The target is a DUF1617 family protein from Vagococcus, possibly a single domain of it: MLLNLKNKQLVSIINFLNKLELKTKESRSRSKLSNLFTEKLEELQRDEKDLLVRFSNKDGEGNPVMIGQNYDIPQETENEWIEERTALLNETISVDCSELKVHTERLTSVLNELDMILKDEDAIAYDVLLDQLEKEGDE

The starting binder is a nanobody (VHH), numbered sequentially along its chain: QVQLQESGGGLVQAGGSLRLSCAVSGISFDLALIYWYRQAPGKQRELVAIIYTPIGTRYADSAKGRFTISRDNTKNTVYLQMDNLKPEDTAVYYCNARLDGEDYWGQGTQVTVSS

A model of the two together, with the target as the first chain:
Amino acid sequence: MLLNLKNKQLVSIINFLNKLELKTKESRSRSKLSNLFTEKLEELQRDEKDLLVRFSNKDGEGNPVMIGQNYDIPQETENEWIEERTALLNETISVDCSELKVHTERLTSVLNELDMILKDEDAIAYDVLLDQLEKEGDE
Amino acid sequence: QVQLQESGGGLVQAGGSLRLSCAVSGISFDLALIYWYRQAPGKQRELVAIIYTPIGTRYADSAKGRFTISRDNTKNTVYLQMDNLKPEDTAVYYCNARLDGEDYWGQGTQVTVSS
Repeated sequence: MLLNLKNKQLVSIINFLNKLELKTKESRSRSKLSNLFTEKLEELQRDEKDLLVRFSNKDGEGNPVMIGQNYDIPQETENEWIEERTALLNETISVDCSELKVHTERLTSVLNELDMILKDEDAIAYDVLLDQLEKEGDE
Repeated sequence: QVQLQESGGGLVQAGGSLRLSCAVSGISFDLALIYWYRQAPGKQRELVAIIYTPIGTRYADSAKGRFTISRDNTKNTVYLQMDNLKPEDTAVYYCNARLDGEDYWGQGTQVTVSS
């Protein structure tokens, strides 16, 4: 089973999953899925850092100029950086759950029986995740 | 729905400090770019500082060395620490969140610096 997500959805899905109060088996299944999403989030964070480095001011040796611990992005290239970051955030990624069938099935059952009030980012994360988990069986 | 709520403004004497807060809800806070602007009476709104990520910021020249922008993703809050305040810093301060080409604005908080 492949879950098709946009990069921008990863943080809210991980945060939503981490809020769930679950029994031991269900908590293990949540952690297995959350770990896969975290791996993709780490890829996104590396790609975001690469964009910061690419668009930051450079010194005479080509190294990024830092202001304290922060990259210095010049005003004249800020719009291009925003465009590249927006494109990165809207890229669709595939999360491979083919070896986690028991855990995806258990988490799907948890989400369908969930007894909590959802709003804002949590409601969106719930919908996105459940739609992907229920779209169809393994291919 | 997106909501931005500024707080922490007030009256302060020159040389003093204030810490502004912007609480953000209804948007993917970790992904949003957060801007602080200010607008003095009769003037155009001007940039003060931006926080792109926890490690990516930009400051207007008038703010460098005196103001520090930061974010706490566990509280969905952005801060603007303003030190060594001057009468010319008097303005309404606005936070703005940008994500996916959309802008969201708070109502503003008044900062008044007396001599």

The site on the target combines helices and loops. The helices contribute K8, V11, E48, L52, Q75, E78, W81, I82, R85, T86, L89, N90 and E121, and the loops contribute I67 and the stretch from Q69 to P74. All structures and binding changes here come from a computer model, and none was measured in the lab.

Each trial mutates the nanobody and is compared with the reference, meaning the best design so far. The first reference is the starting design, which the model cannot place on the target with confidence.

What happens when S28->R puts a long, positive side chain into CDR1? The mutation is predicted to diminish binding. Neither version settles into a reliable pose, so there are no contacts to explain the difference. The starting design remains the reference.

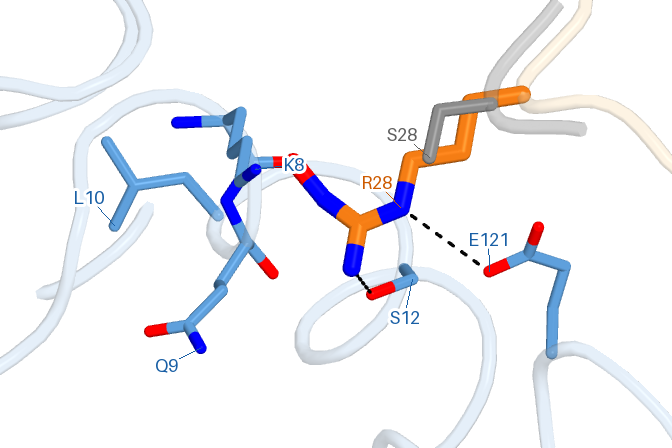
S28->R near target K8, Q9, L10, S12 and E121, with the old side chain in gray, the new one in orange and target residues in blue. In every panel, a dashed line is a polar contact in that particular model; the description keeps to bonds found in a majority of the models.

What does T57->V, which trades a hydroxyl for a methyl group in CDR2, do to the complex? The modelled interaction gets stronger. There is now a credible pose, in which V57 rests against target I67 and N70 while its backbone hydrogen-bonds to the backbone of target Y71 and I73. Valine keeps threonine's branched shape, which favors an extended strand, and its nonpolar surface probably suits I67 better. V57 is carried forward.

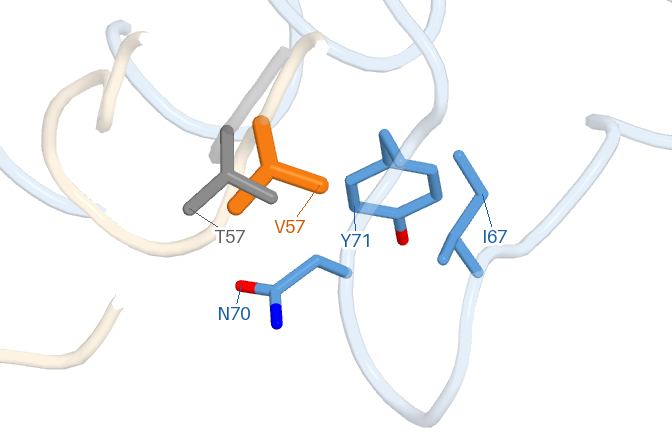
T57->V with target I67, N70 and Y71.

How does the nanobody respond to Y52->F, which removes the hydroxyl from a CDR2 ring? It is predicted to bind better. Both rings lie against target I73, E78 and W81, but only tyrosine hydrogen-bonds to E78. That bond is evidently dispensable. One possible reason is that it does not repay the cost of pulling a hydroxyl out of water into largely nonpolar surroundings. F52 joins the reference.

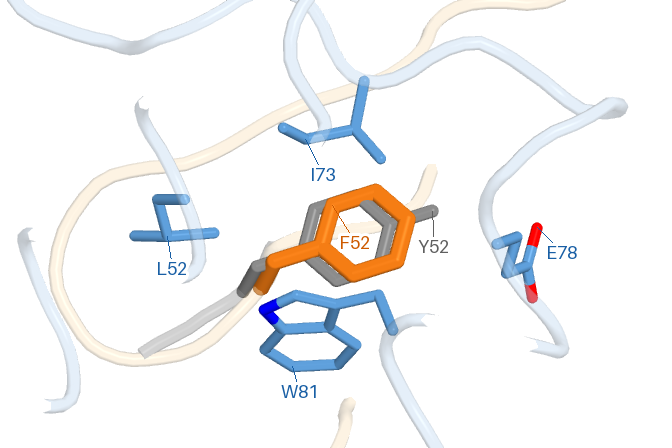
Y52->F with target L52, I73, E78 and W81.

What follows from G56->P, which stiffens the CDR2 backbone? The mutation is predicted to destabilize the complex severely. G56 only grazes target L52, N70, Y71 and I73, yet with proline the model can no longer place the binder reliably. Proline adds bulk, restricts backbone angles and lacks an amide hydrogen, any of which could disturb the backbone pairing next door at V57. G56 stays.

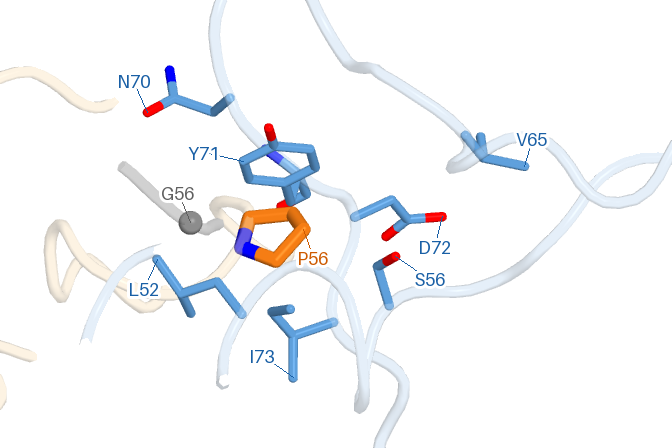
G56->P, with the variant laid onto the earlier design's pose, near target L52, S56, V65, N70, Y71, D72 and I73.

What is the effect of F52->K, a flexible, positive side chain in place of the CDR2 ring? The modelled interaction gets much weaker. Phenylalanine sits against target I73, E78 and W81, whereas the lysine variant has no dependable pose. Although lysine could in principle pair with E78, the result suggests that a broad nonpolar face matters more here than a complementary charge. The reference keeps F52.

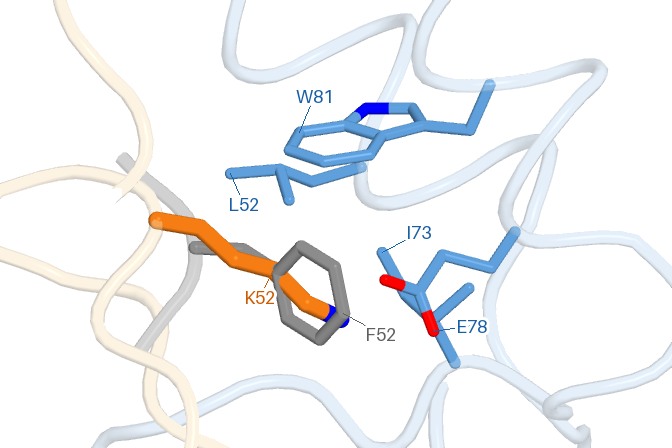
F52->K with target L52, I73, E78 and W81.

How does G56->T, which adds a small branched side chain to CDR2, compare with the reference? It is predicted to bind far worse. As with proline, glycine's light contact with the target gives way to an uncertain pose. Threonine has an amide hydrogen, so the likelier shared explanation is that this position has little room, or needs a backbone shape that only glycine adopts easily. Glycine is retained.

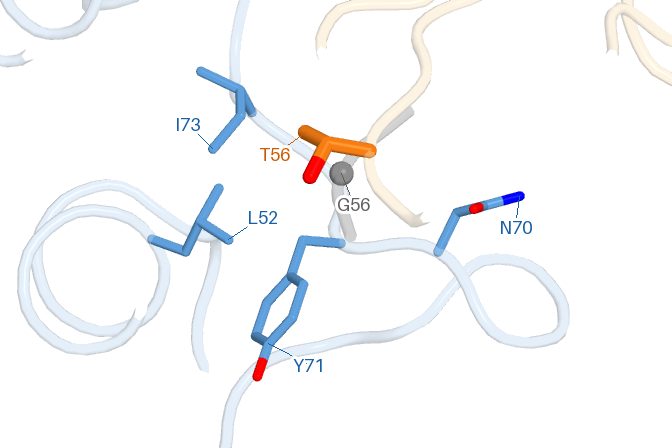
G56->T with target L52, N70, Y71 and I73.

What happens when Y59->V shortens an aromatic residue at the far end of CDR2? This is predicted to diminish binding sharply. Y59 leans on target I67, while valine makes no lasting contact with the target. Being hydrophobic seems insufficient if the side chain cannot reach its partner. Y59 remains.

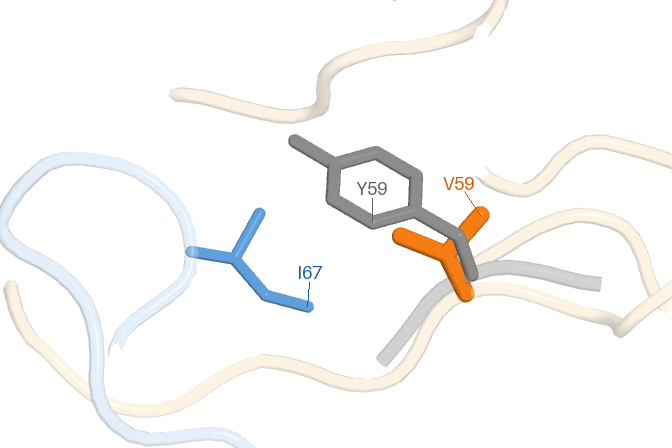
Y59->V with target I67.

What does V57->L, one carbon larger, do in CDR2? It is predicted to destabilize the complex. Leucine still contacts target I67 and N70 and keeps the backbone hydrogen bond to Y71, but loses the one to I73.

The neighbors shift too. Binder P54 leaves target E48 and L52, while binder T53 gains contact with W81, I55 gains contact with L52, and R58 hydrogen-bonds to the backbone of I73. Leucine, which branches farther from the backbone, seems to nudge the loop into a less favorable fit. The reference keeps valine.

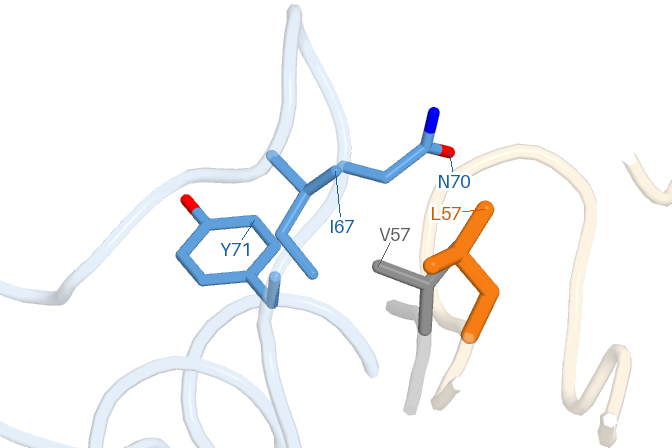
V57->L with target I67, N70 and Y71.

How does F52->Q, a neutral polar replacement in CDR2, fare? The variant is predicted to bind much worse. The ring's contacts with target I73, E78 and W81 give way to a pose the model cannot settle. Glutamine carries no charge, so the feature it shares with lysine, the missing aromatic face, is the more plausible cause. F52 stays.

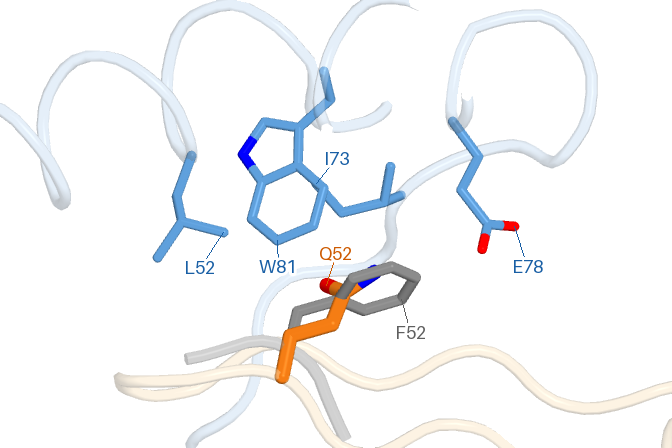
F52->Q with target L52, I73, E78 and W81.

What comes of I55->Y, which places a large ring in the middle of CDR2? The modelled interaction gets far weaker. Both residues lie against target Y71 and hydrogen-bond to it backbone to backbone. The visible loss is in CDR1, where binder L31 no longer touches target L89. The extra bulk may tilt the nanobody, but the contacts do not account for so large a drop. The reference is unchanged.

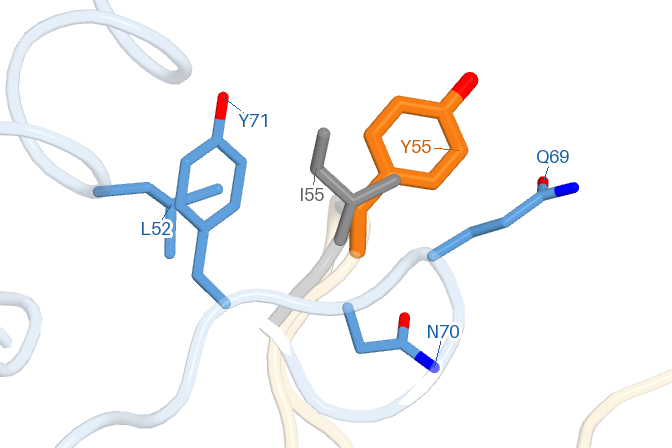
I55->Y with target L52, Q69, N70 and Y71.

What happens when I55->G and V57->T are made together in CDR2? The pair is predicted to diminish binding greatly. G55 keeps the backbone hydrogen bond to target Y71 but no longer rests against that residue. T57 keeps its backbone bonds to Y71 and I73 and its contact with N70, but loses I67. Binder T53 gains a backbone hydrogen bond to target R85.

Undoing the earlier valine gain plausibly contributes, and a second glycine beside G56 may loosen the loop, but this trial cannot separate the two effects. Neither mutation is kept.

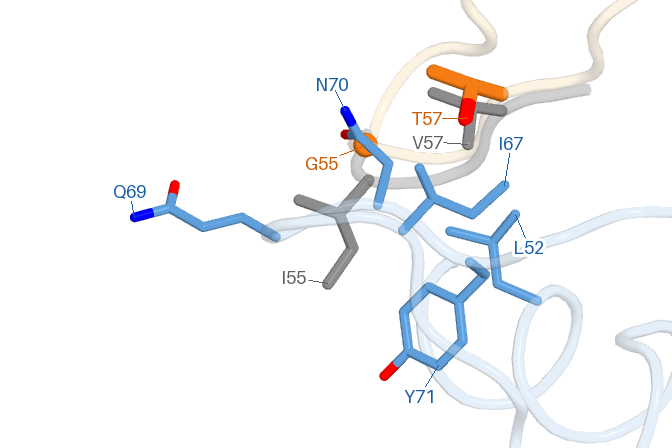
I55->G and V57->T with target L52, I67, Q69, N70 and Y71.

What is the effect of F52->H, a smaller, more polar ring in CDR2? It is predicted to destabilize the complex markedly. Histidine still meets target I73 and W81 but not E78, and binder Y35 loses its hydrogen bond to E78. A ring alone is apparently not enough. Taken with tyrosine, lysine and glutamine, this suggests that the patch prefers a full-sized, nonpolar one. F52 is retained.

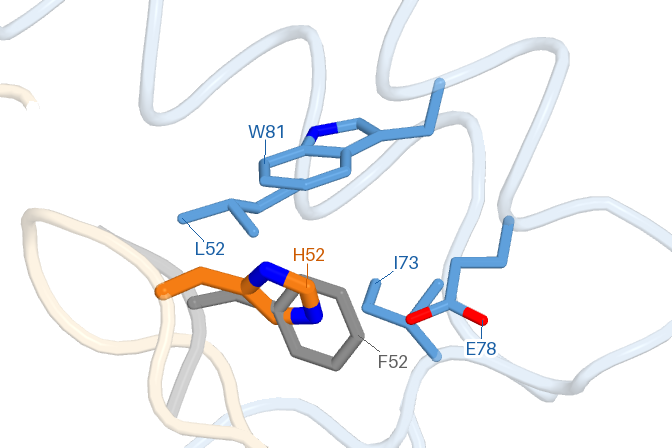
F52->H with target L52, I73, E78 and W81.

How does the complex respond to I55->S, a small polar side chain in CDR2? The mutation is predicted to boost binding. Serine gives up isoleucine's side-chain contact with target Y71 and keeps the backbone hydrogen bond. No new contact explains the gain. Serine may fit the loop with less crowding than isoleucine or tyrosine, while being less floppy than glycine. S55 enters the reference.

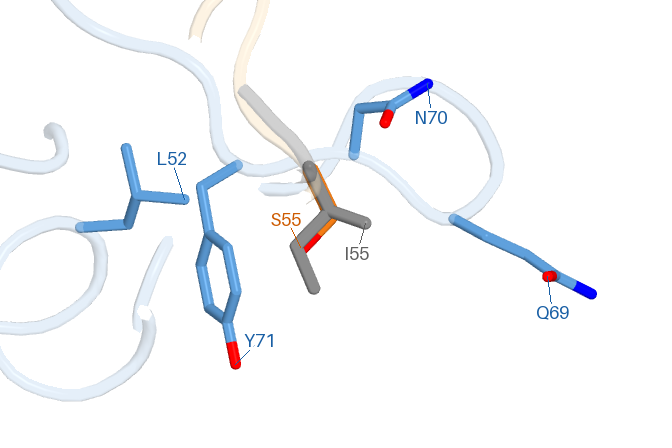
I55->S with target L52, Q69, N70 and Y71.

What does the charge reversal D30->R do in CDR1? Predicted binding is essentially unchanged. Both side chains touch target V11, and the backbone hydrogen bond from D30 to target R85 disappears at no evident net cost. The position seems to care little about the sign of its charge. D30 stays.

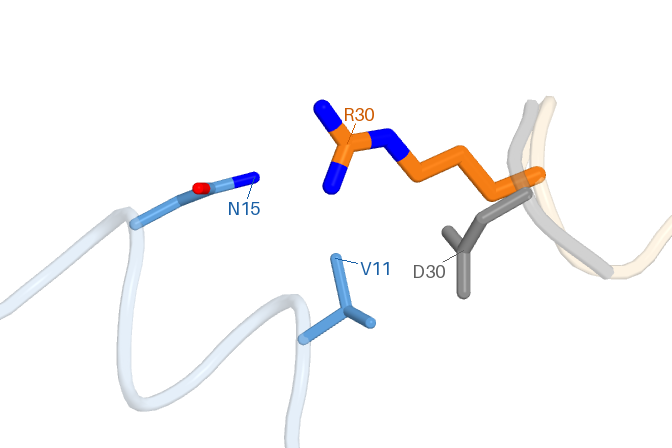
D30->R with target V11 and N15.

What follows when L33->D in CDR1 is combined with T53->S in CDR2? Together they are predicted to stabilize the complex. L33 rests on target W81 and I82, whereas D33 merely brushes R85. T53 makes only glancing contact with target E48, L52, W81 and R85, whereas S53 hydrogen-bonds to R85 through both backbone and side chain.

Binder F52 now reaches target I82 and binder P54 meets R85, although Y35 loses its hydrogen bond to E78. The smaller residues may let CDR2 settle closer to the helix, with aspartate offering a favorable charge near R85. Neither mutation can be credited alone, and both are carried forward.

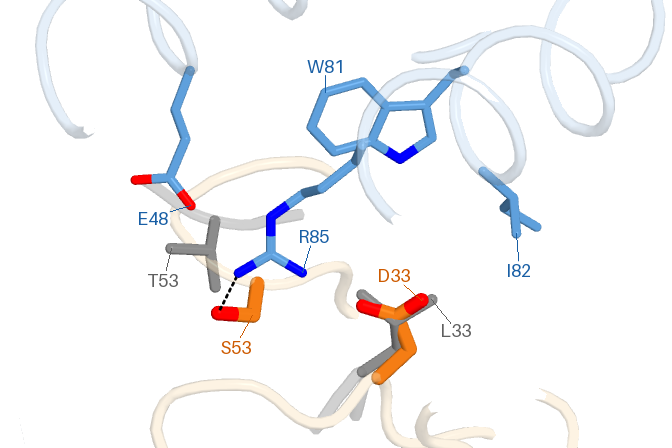
L33->D and T53->S with target E48, W81, I82 and R85.

How does S28->G, which removes a CDR1 side chain, compare with the reference? The modelled interaction stays about the same. S28 hydrogen-bonds to target E121, and glycine makes no persistent contact. That bond probably adds little, as is common where water can replace a polar partner. S28 is kept.

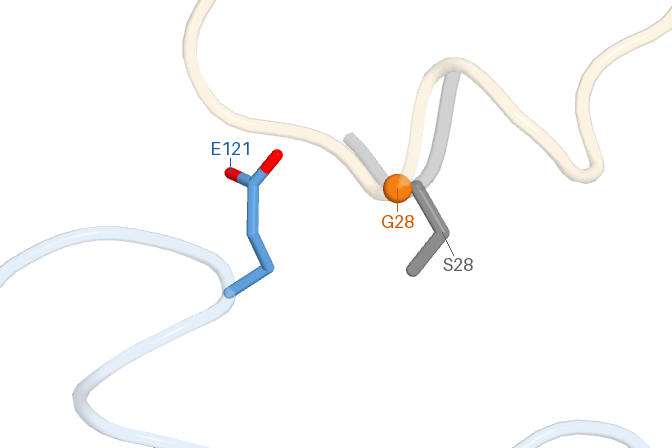
S28->G with target E121.

What happens when S53->D introduces a negative charge into CDR2? The variant is predicted to bind worse. Aspartate keeps the backbone hydrogen bond to target R85, lies against it and forms a salt bridge with it, but also comes close to the negative target E48.

Elsewhere, binder D30 approaches the like charge of target E121, L31 loses its backbone hydrogen bond to R85, and D100 in CDR3 loses its salt bridge with target K8. The repulsions and lost bonds appear to outweigh the new salt bridge, so S53 remains.

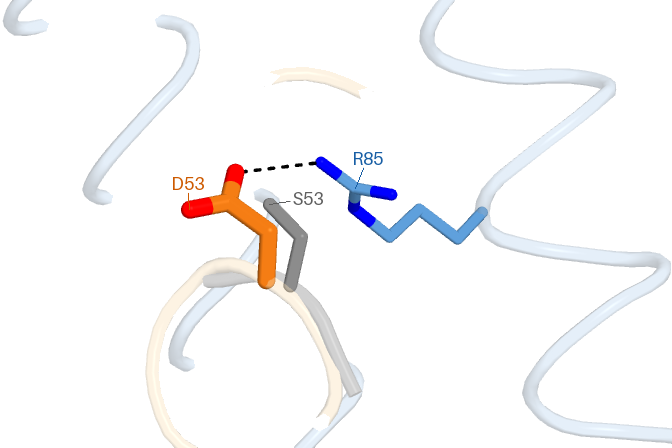
S53->D with target R85.

The best design overall carries L33->D, Y52->F, T53->S, I55->S and V57 from the T57->V mutation. It has a confidently modelled interface and is predicted to bind far better than the starting nanobody: QVQLQESGGGLVQAGGSLRLSCAVSGISFDLADIYWYRQAPGKQRELVAIIFSPSGVRYADSAKGRFTISRDNTKNTVYLQMDNLKPEDTAVYYCNARLDGEDYWGQGTQVTVSS

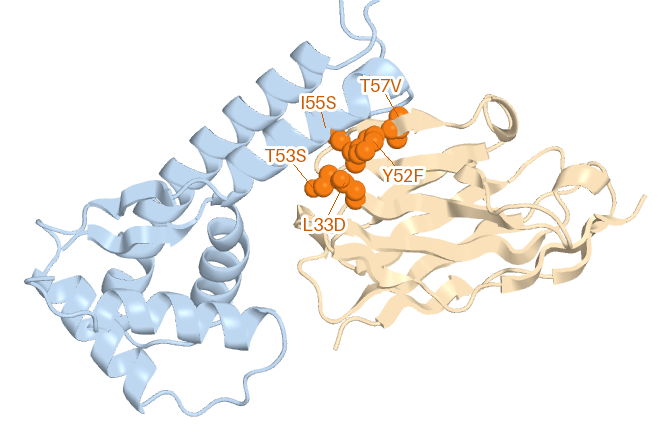
The whole final complex, with the target in pale blue, the binder in pale orange and the side chains that differ from the start as orange spheres.

What, then, does this target want from a binder? The predictions favor an interface carried mainly by CDR2. Binder position 52 does best with phenylalanine, covering target I73, E78, W81 and I82. Positions 55 to 57 run along the target loop and pair with the backbone of Y71 and I73, favoring a small serine at 55, glycine at 56 and a compact, nonpolar valine at 57. Position 59 needs enough reach to meet target I67, as tyrosine has.

Around target R85, the predictions favor a neutral serine at binder position 53, tested together with aspartate at 33. Several unmutated residues complete the modelled interface. P54 rests on target E48, L52 and R85, and R58 lies against P74 and Q75 and forms a salt bridge with E78. L31 touches K8 and hydrogen-bonds to R85, while D100 pairs with K8 and N90. Positions 28 and 30 appear more forgiving, although arginine at 28 is unfavorable in the starting design.

The predictions argue against polar or charged replacements at 52, a bulky ring at 55, proline or threonine at 56, leucine at 57, a short side chain at 59, and a negative charge at 53, where reaching target R85 also means approaching E48.